Design review of a minibinder against a Nostocales serine protease

A tryptophan on a strand of the target lay at the centre of this site, between a group of aromatic and histidine side chains at one end and an aromatic loop at the other. The target was a protein annotated as a serine protease from Nostocales, possibly a single domain of it, and the binder was a 78-residue minibinder.

Target sequence: MTHLFKKITCTALTTVTLTVAASAHLNSPVIAQNRGSTADILNAHNKYRKEVGVPPLTWSNTLANNAQQWANYLASQGGNLQHSQNTGQGENLWAGTAGYFSYTQMVDSWGSEKQYFVNGTFPNVSSTGNWYDVGHYTQIIWRKTTQVGCGIARGGGNDILVCRYSPPGNYMGQKVY

Starting binder: MEIILKDAPLMMQLHYSGETYAKLIVPLEDGSELVIRLRKNDDGTYDVLSSSEFDAEDFIVEKLGDPTTFILKKKEKK

Predicted starting complex, target first:
Amino acid sequence: MTHLFKKITCTALTTVTLTVAASAHLNSPVIAQNRGSTADILNAHNKYRKEVGVPPLTWSNTLANNAQQWANYLASQGGNLQHSQNTGQGENLWAGTAGYFSYTQMVDSWGSEKQYFVNGTFPNVSSTGNWYDVGHYTQIIWRKTTQVGCGIARGGGNDILVCRYSPPGNYMGQKVY
Amino acid sequence: MEIILKDAPLMMQLHYSGETYAKLIVPLEDGSELVIRLRKNDDGTYDVLSSSEFDAEDFIVEKLGDPTTFILKKKEKK
């Protein structure tokens, strides 16, 4: 307790004093320069798929257009995340402070769930005992999924990324790969 | 006790439970980052789920008006 508070207090006082200077240490300080392109989204997905030996996804403009419509809707509602319903498509959602994150970083936030992943039959695929903790990652690496398409919008101070997948993954009783 | 966290971008994911989980990325003077894992409450505050630097169950996070400024607050005991 005392050591934790002492460390936080010293760091927080230092962070408050140097917070303006420390913001220059962000690895993606420029919005337009470091966001990337939709190819970065696809490449980041296929990096995770290659790691587990499943075929790469291909980009679908139809899925991307559907994803963009949903991203625009979420942006218009203040940027809070909400899954679409009754699409027949898999869906991953991401939001974050506008201009601070590249597309690769957005996909890697989903991919970071791999640290809890245990391959098996859905939903028994998480070392945490809850597939909700790995469900973004399992959709990325889902063998039977063949296509991805994504859209991005800005609203409520956030960038919002929506990705749609076909065939949808995360089916109860199926192997992830 | 309240600590102001400046220049801290937030990222969020919608968990399949319907809850929004978040990470607050706090830059530190030594160039490292403190990552605070959060769960968003209905009132717009965040419960702290984990941190390497403090006991999570004792704290909440609130957004200030600036998109990258937050307050880390100690919870009132019940």

All structures and effects on binding described here came from computation, not experiment. Each trial edited the baseline, the best design up to that point, and was compared with it. Edited residues are the binder's, and the residues they contact are the target's.

Trial 1. D7N+L14Q changed loop residue Asp7, which lay against Thr19, and Leu14, which sat in the binder's second strand among Leu81, Gln82, His83 and Leu93. Predicted engagement remained steady, and the baseline stood. Asn7 had no lasting contact, while Gln14 kept those neighbours and hydrogen-bonded to the backbone of the first three, suggesting room for a polar side chain.

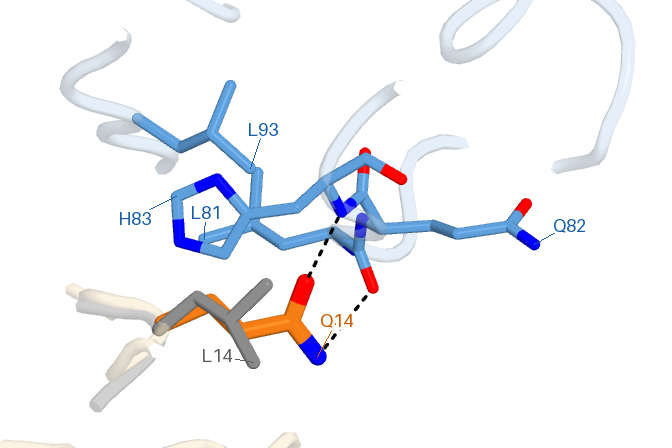
L14Q beside target Leu81, Gln82, His83 and Leu93, with the old side chain gray, the new one orange and target residues blue. Here and below, any dashes link polar atoms that lie close in one sampled model; the text goes by what most predictions agree on, which may be fewer bonds.

Trial 2. I3V+E53S+K74L altered Ile3, which touched Ile8, Glu53, which met Leu4 and formed a salt bridge with Lys7, and Lys74, which had no partner. Engagement was predicted to be preserved, leaving the baseline unchanged. Val3 and Leu74 made no steady contact and Ser53 only grazed the target, so the salt bridge appeared dispensable.

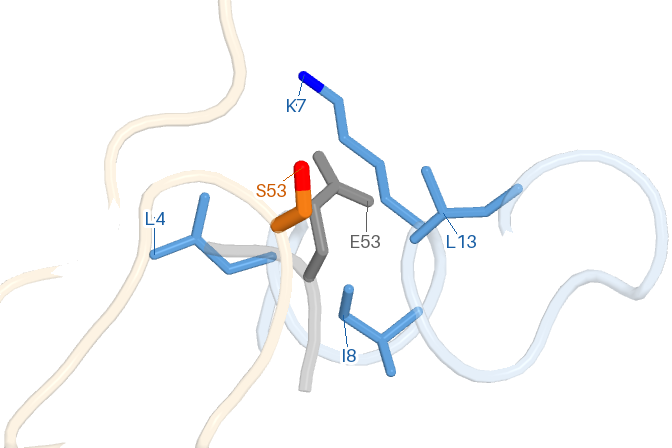
E53S near target Leu4, Lys7, Ile8 and Leu13, with the old binder laid onto the new pose.

Trial 3. D7L+Y16R replaced Asp7, beside Thr19, and loop residue Tyr16, which nestled among Trp131, Tyr132, Gly135 and His136 and hydrogen-bonded to Asn92, Asn170 and the Glu91 backbone. Predicted affinity was far lower than the baseline's, and no reliable complex emerged. Arginine probably suited this aromatic pocket poorly, though Leu7 may have contributed.

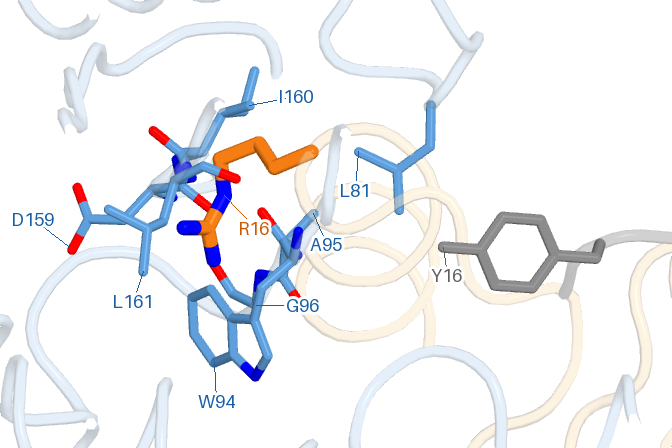
Y16R laid onto the earlier design's pose, with target Leu81, Trp94, Ala95 and Ile160.

Trial 4. H15E+P27E+E53D changed His15, which lay on Tyr132 and hydrogen-bonded to its backbone and to Asp133, along with Pro27, which skimmed Thr15, and Glu53, the partner of Lys7. The computed outcome was a loss, with no dependable pose. Glu15 may have been repelled by Asp133, but it was not tested alone.

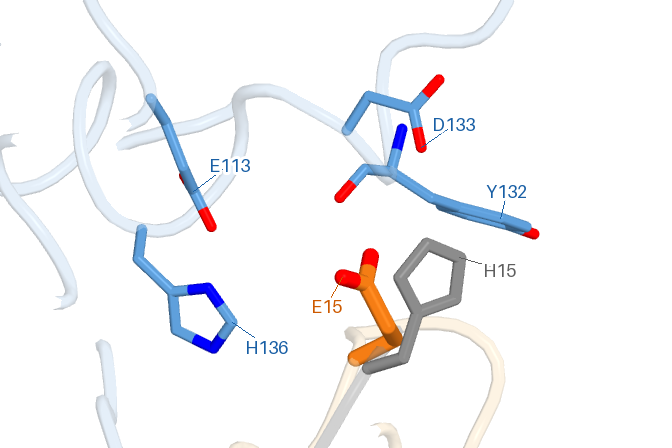
H15E with target Glu113, Tyr132, Asp133 and His136.

Trial 5. D7N+Q13P altered Asp7, at Thr19, and strand residue Gln13, which touched Trp110 and hydrogen-bonded to Ser109 and His136. The binder was predicted to bind no differently, and the baseline stayed. Asn7 reached Thr97 and Tyr100, Pro13 met Trp131, Gly135 and His136, and the backbone of binder Leu10 paired with Ala95 instead of Thr97. The strand had apparently slid along the site, perhaps accommodating proline's missing amide hydrogen.

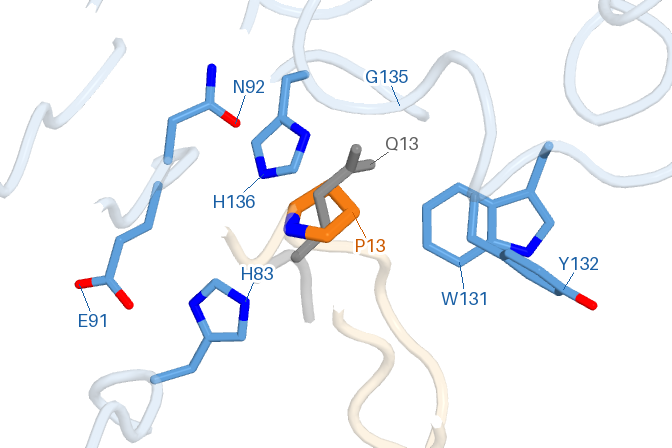
Q13P near target His83, Trp131, Gly135 and His136, with the old binder laid onto the new pose.

Trial 6. M11R+F54M replaced strand residue Met11, which rested on Trp94 and Phe101, and Phe54, which touched Leu4. Predicted engagement faded, and the binder could not be placed with confidence. A long, charged side chain may have fitted badly against the two rings, although the loss of Phe54 could also have mattered.

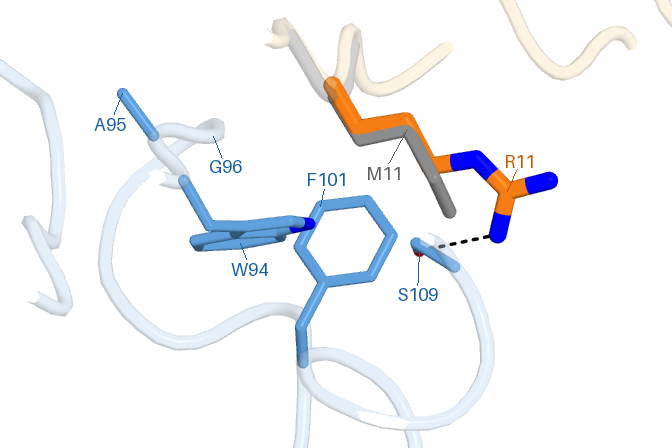
M11R with target Trp94, Phe101 and Ser109.

Trial 7. Q13T+L14F+H15W rewrote consecutive strand residues that faced Ser109 and Trp110, Leu81 and His83, and Tyr132 and Asp133, respectively. Engagement was predicted to be impaired, and the pose was uncertain. Two larger rings might have crowded this end of the strand.

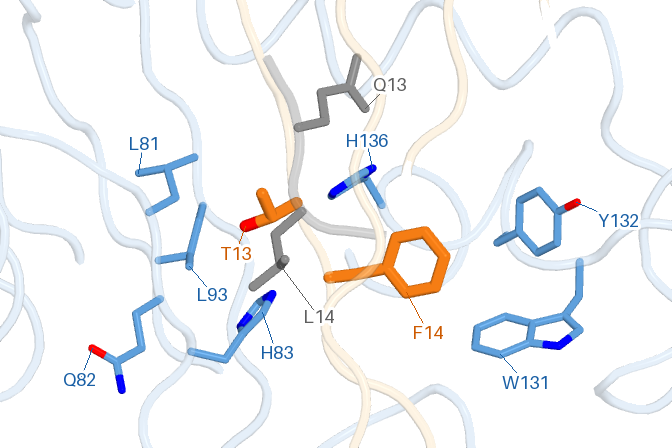
Q13T and L14F with target Leu81, His83, Leu93, Tyr132 and His136.

Trial 8. D7N+Q13T+L14E again changed Asp7 at Thr19, Gln13 at Ser109 and Trp110, and Leu14 at Leu81, His83 and Leu93. Predicted affinity was far higher, and this became the baseline. Asn7 hydrogen-bonded to Thr19, while Thr13 made only glancing contacts. Glu14 lay against the same three residues, its backbone bonding to His83 and His136. Threonine favors strands and glutamate may have complemented the nearby histidines, but no edit was isolated.

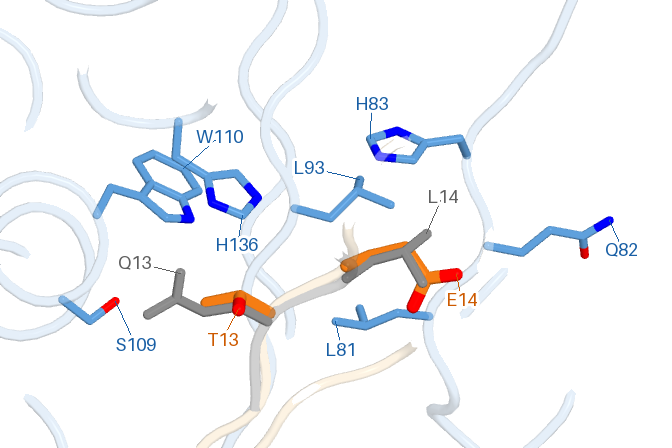
L14E and Q13T with target Leu81, His83, Leu93, Trp110 and His136.

Trial 9. M11Q+A56L replaced Met11, on Trp94 and Phe101, and Ala56, a loop residue without a partner. The computed outcome was a gain, and both edits were carried forward. Gln11 kept both ring contacts and added a hydrogen bond to Trp94, while Leu56 reached Met1 and Leu4. Unlike arginine, glutamine offered polarity without charge at about methionine's length, though either edit could have helped.

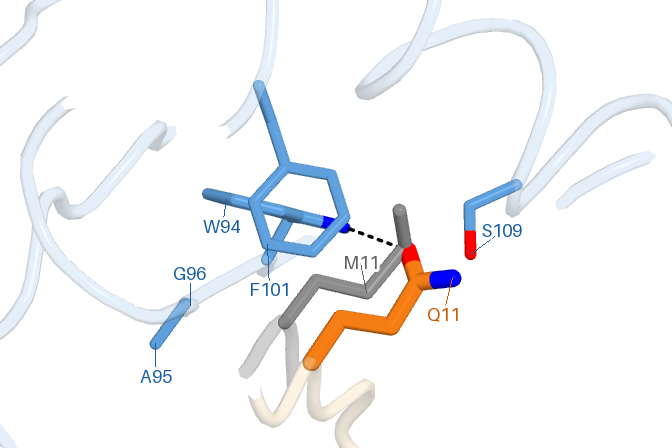
M11Q with target Trp94, Phe101 and Ser109.

Trial 10. Y16M+L34K+K40F changed Tyr16 in its aromatic pocket, Leu34, which brushed Leu4, and Lys40, which hydrogen-bonded to Asn80. The variant was predicted to bind far worse. The pose moved, Lys34 had no partner, and Phe40 merely leaned on Asn80. Met16 occupied the pocket without bonding to Glu91 or Asn92, suggesting that filling it was not enough without tyrosine's ring and hydroxyl.

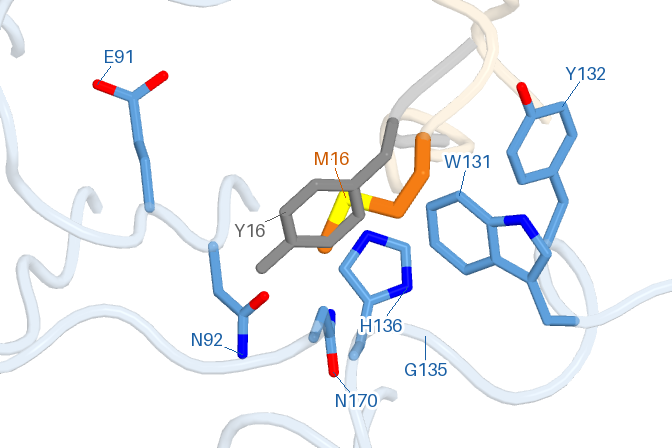
Y16M with target Glu91, Asn92, Trp131, Tyr132 and His136.

Trial 11. T20S+D55E+P67A altered residues that only skimmed the target: Thr20 at Leu81, Asp55 at Met1, and Pro67 at Thr97 and Gly157. Predicted engagement faded sharply. Ser20 and Glu55 lost touch, Ala67 still grazed Thr97, and binder Tyr16 lost its bond to Asn92. These small contact changes did not readily explain so large a drop.

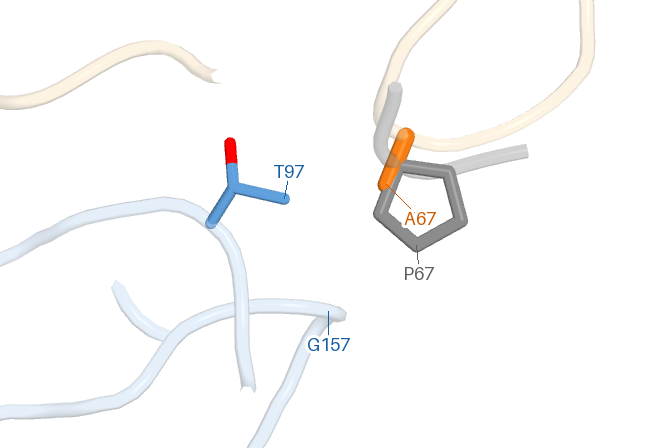
P67A with target Thr97 and Gly157.

Trial 12. M12L+T45S changed Met12, which lay on Ala95 and paired with its backbone, and Thr45, which had no target contact. Engagement was predicted to be greatly impaired. Leu12 kept both interactions and Ser45 touched nothing, but binder Gln11 traded its Trp94 bond for one to Ser109, and Glu14 lost its bond to His83. Leucine's branching may have nudged the strand.

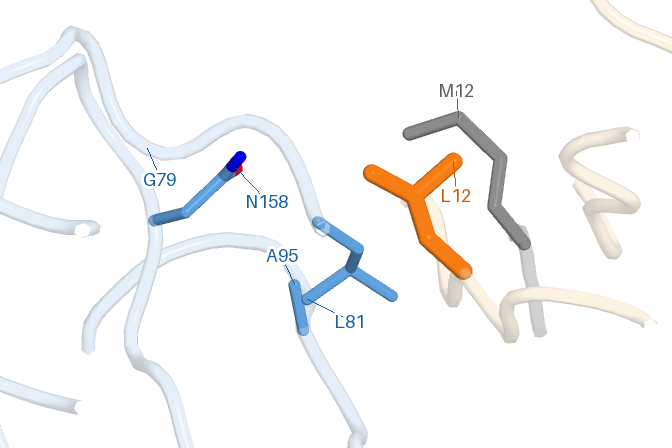
M12L with target Gly79, Leu81, Ala95 and Asn158.

Trial 13. L10T+E29L replaced Leu10, whose backbone paired with Thr97, and Glu29, which touched Cys10 and bonded through its backbone to Thr11. Predicted affinity was far lower, with no credible pose. Threonine could in principle make the same backbone bonds, so leucine's side chain may have helped seat the strand, though Leu29 confounded this reading.

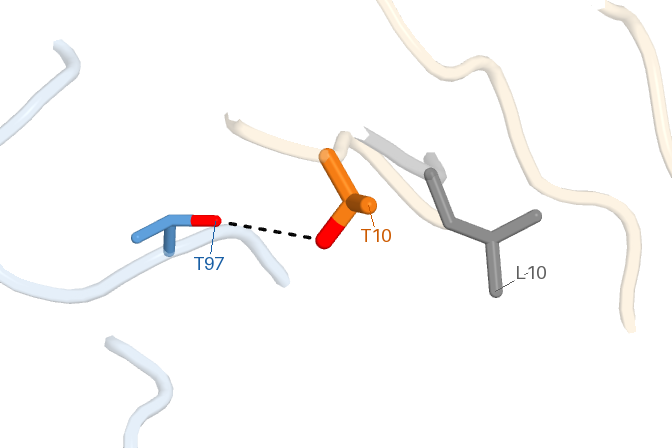
L10T with target Thr97.

Trial 14. D66E+F70Y changed loop residue Asp66 and strand residue Phe70, neither in steady contact with the target. The computed outcome was a gain, giving a new baseline. Neither new side chain engaged the target, and binder Thr68 left Tyr100. The contacts did not account for the improvement.

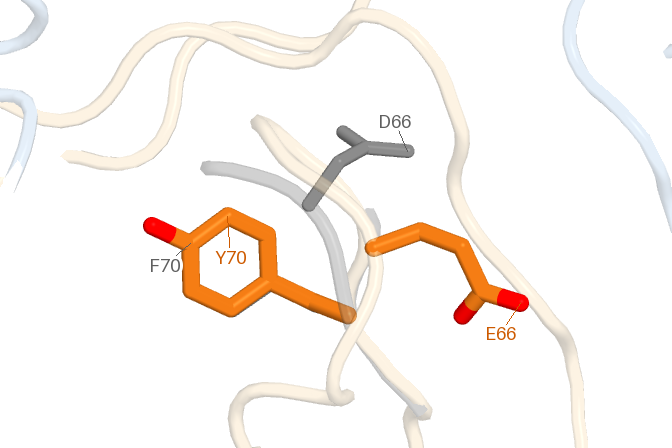
D66E and F70Y, with no target residue close enough to draw.

Trial 15. E2T+N7G+T13A altered Glu2, which had no partner, Asn7, which now brushed Ala22, Leu26 and Asn27, and Thr13, which now rested on Trp110. The variant was predicted to bind far worse. The pose shifted, Thr2 and Gly7 made no contacts, Ala13 left Trp110, and binder Glu14 and His15 lost their backbone bonds to His83. A looser loop and weaker strand preference were plausible causes.

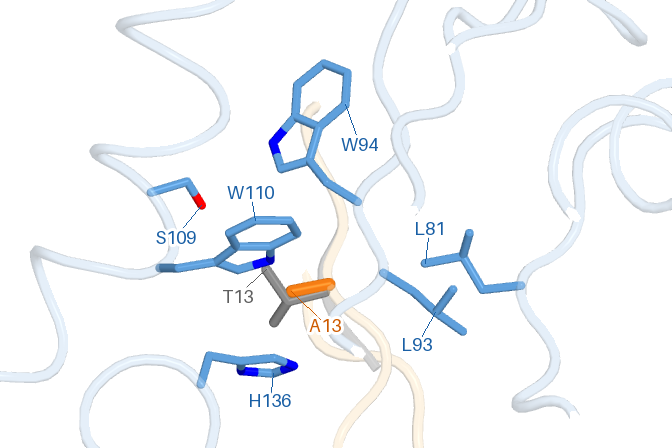
T13A with target Leu81, Leu93, Trp110 and His136.

Trial 16. L10K+E53T replaced Leu10, paired with Thr97, and Glu53, salt-bridged to Lys7. Predicted engagement fell steeply, and no trustworthy complex formed. Since the bridge had seemed expendable in trial 2, on an earlier baseline, the charge at position 10 was the likelier cause.

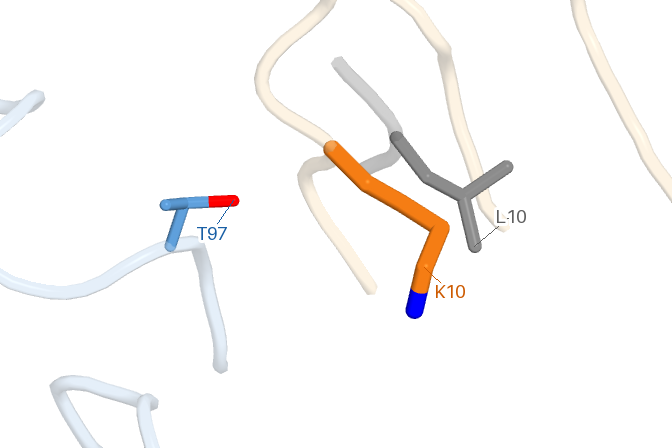
L10K with target Thr97.

Trial 17. K6E+L10G changed Lys6, which just reached Thr19, and Leu10, opposite Thr97. Engagement was predicted to be severely impaired, and the pose was unresolved. Threonine, lysine and glycine at position 10 had all accompanied large predicted losses, pointing to a need for hydrophobic bulk, although each came with another edit.

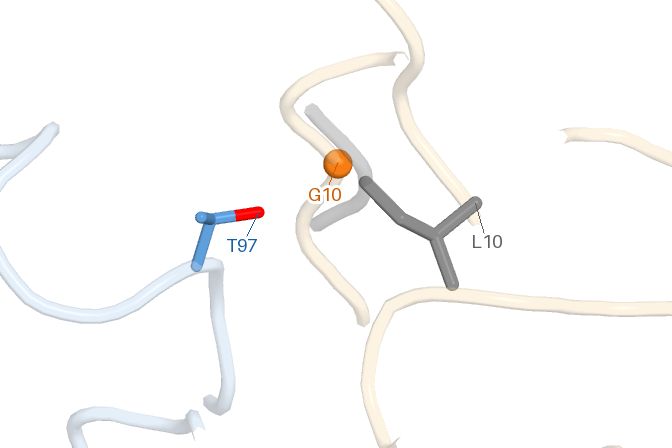
L10G with target Thr97.

The best design came from trial 14 and carried D7N+M11Q+Q13T+L14E+A56L+D66E+F70Y. It had a confidently modelled interface and was predicted to bind far better than the start.

Final binder: MEIILKNAPLQMTEHYSGETYAKLIVPLEDGSELVIRLRKNDDGTYDVLSSSEFDLEDFIVEKLGEPTTYILKKKEKK

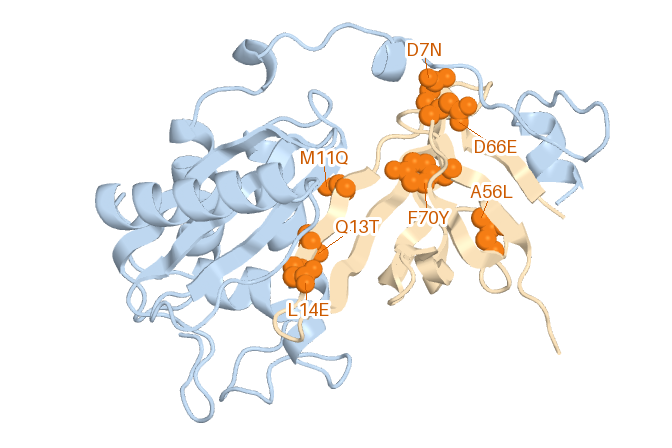
The final complex, with the target pale blue, the binder pale orange and side chains that differ from the start as orange spheres.

For this target, the predictions favored a binder strand paired through Leu10 and Met12 with target Thr97 and Ala95, and held through the backbone of positions 14 and 15 at target His83. They favored neutral Gln11 against target Trp94 and Phe101, strand-forming Thr13 by target Trp110, and Glu14 near the target histidines, though leucine and glutamine were tolerated there. His15 on target Tyr132 and Tyr16 in the aromatic pocket, bonded to target Glu91 and Asn92, completed the core.

The predictions disfavored variants that replaced Leu10, Met12 or Tyr16, put arginine at 11 or alanine at 13, placed larger rings at 14 and 15, or set an acid near target Asp133. Each of these lessons rested on combined edits, and changes at or beyond the rim also moved predicted binding in both directions.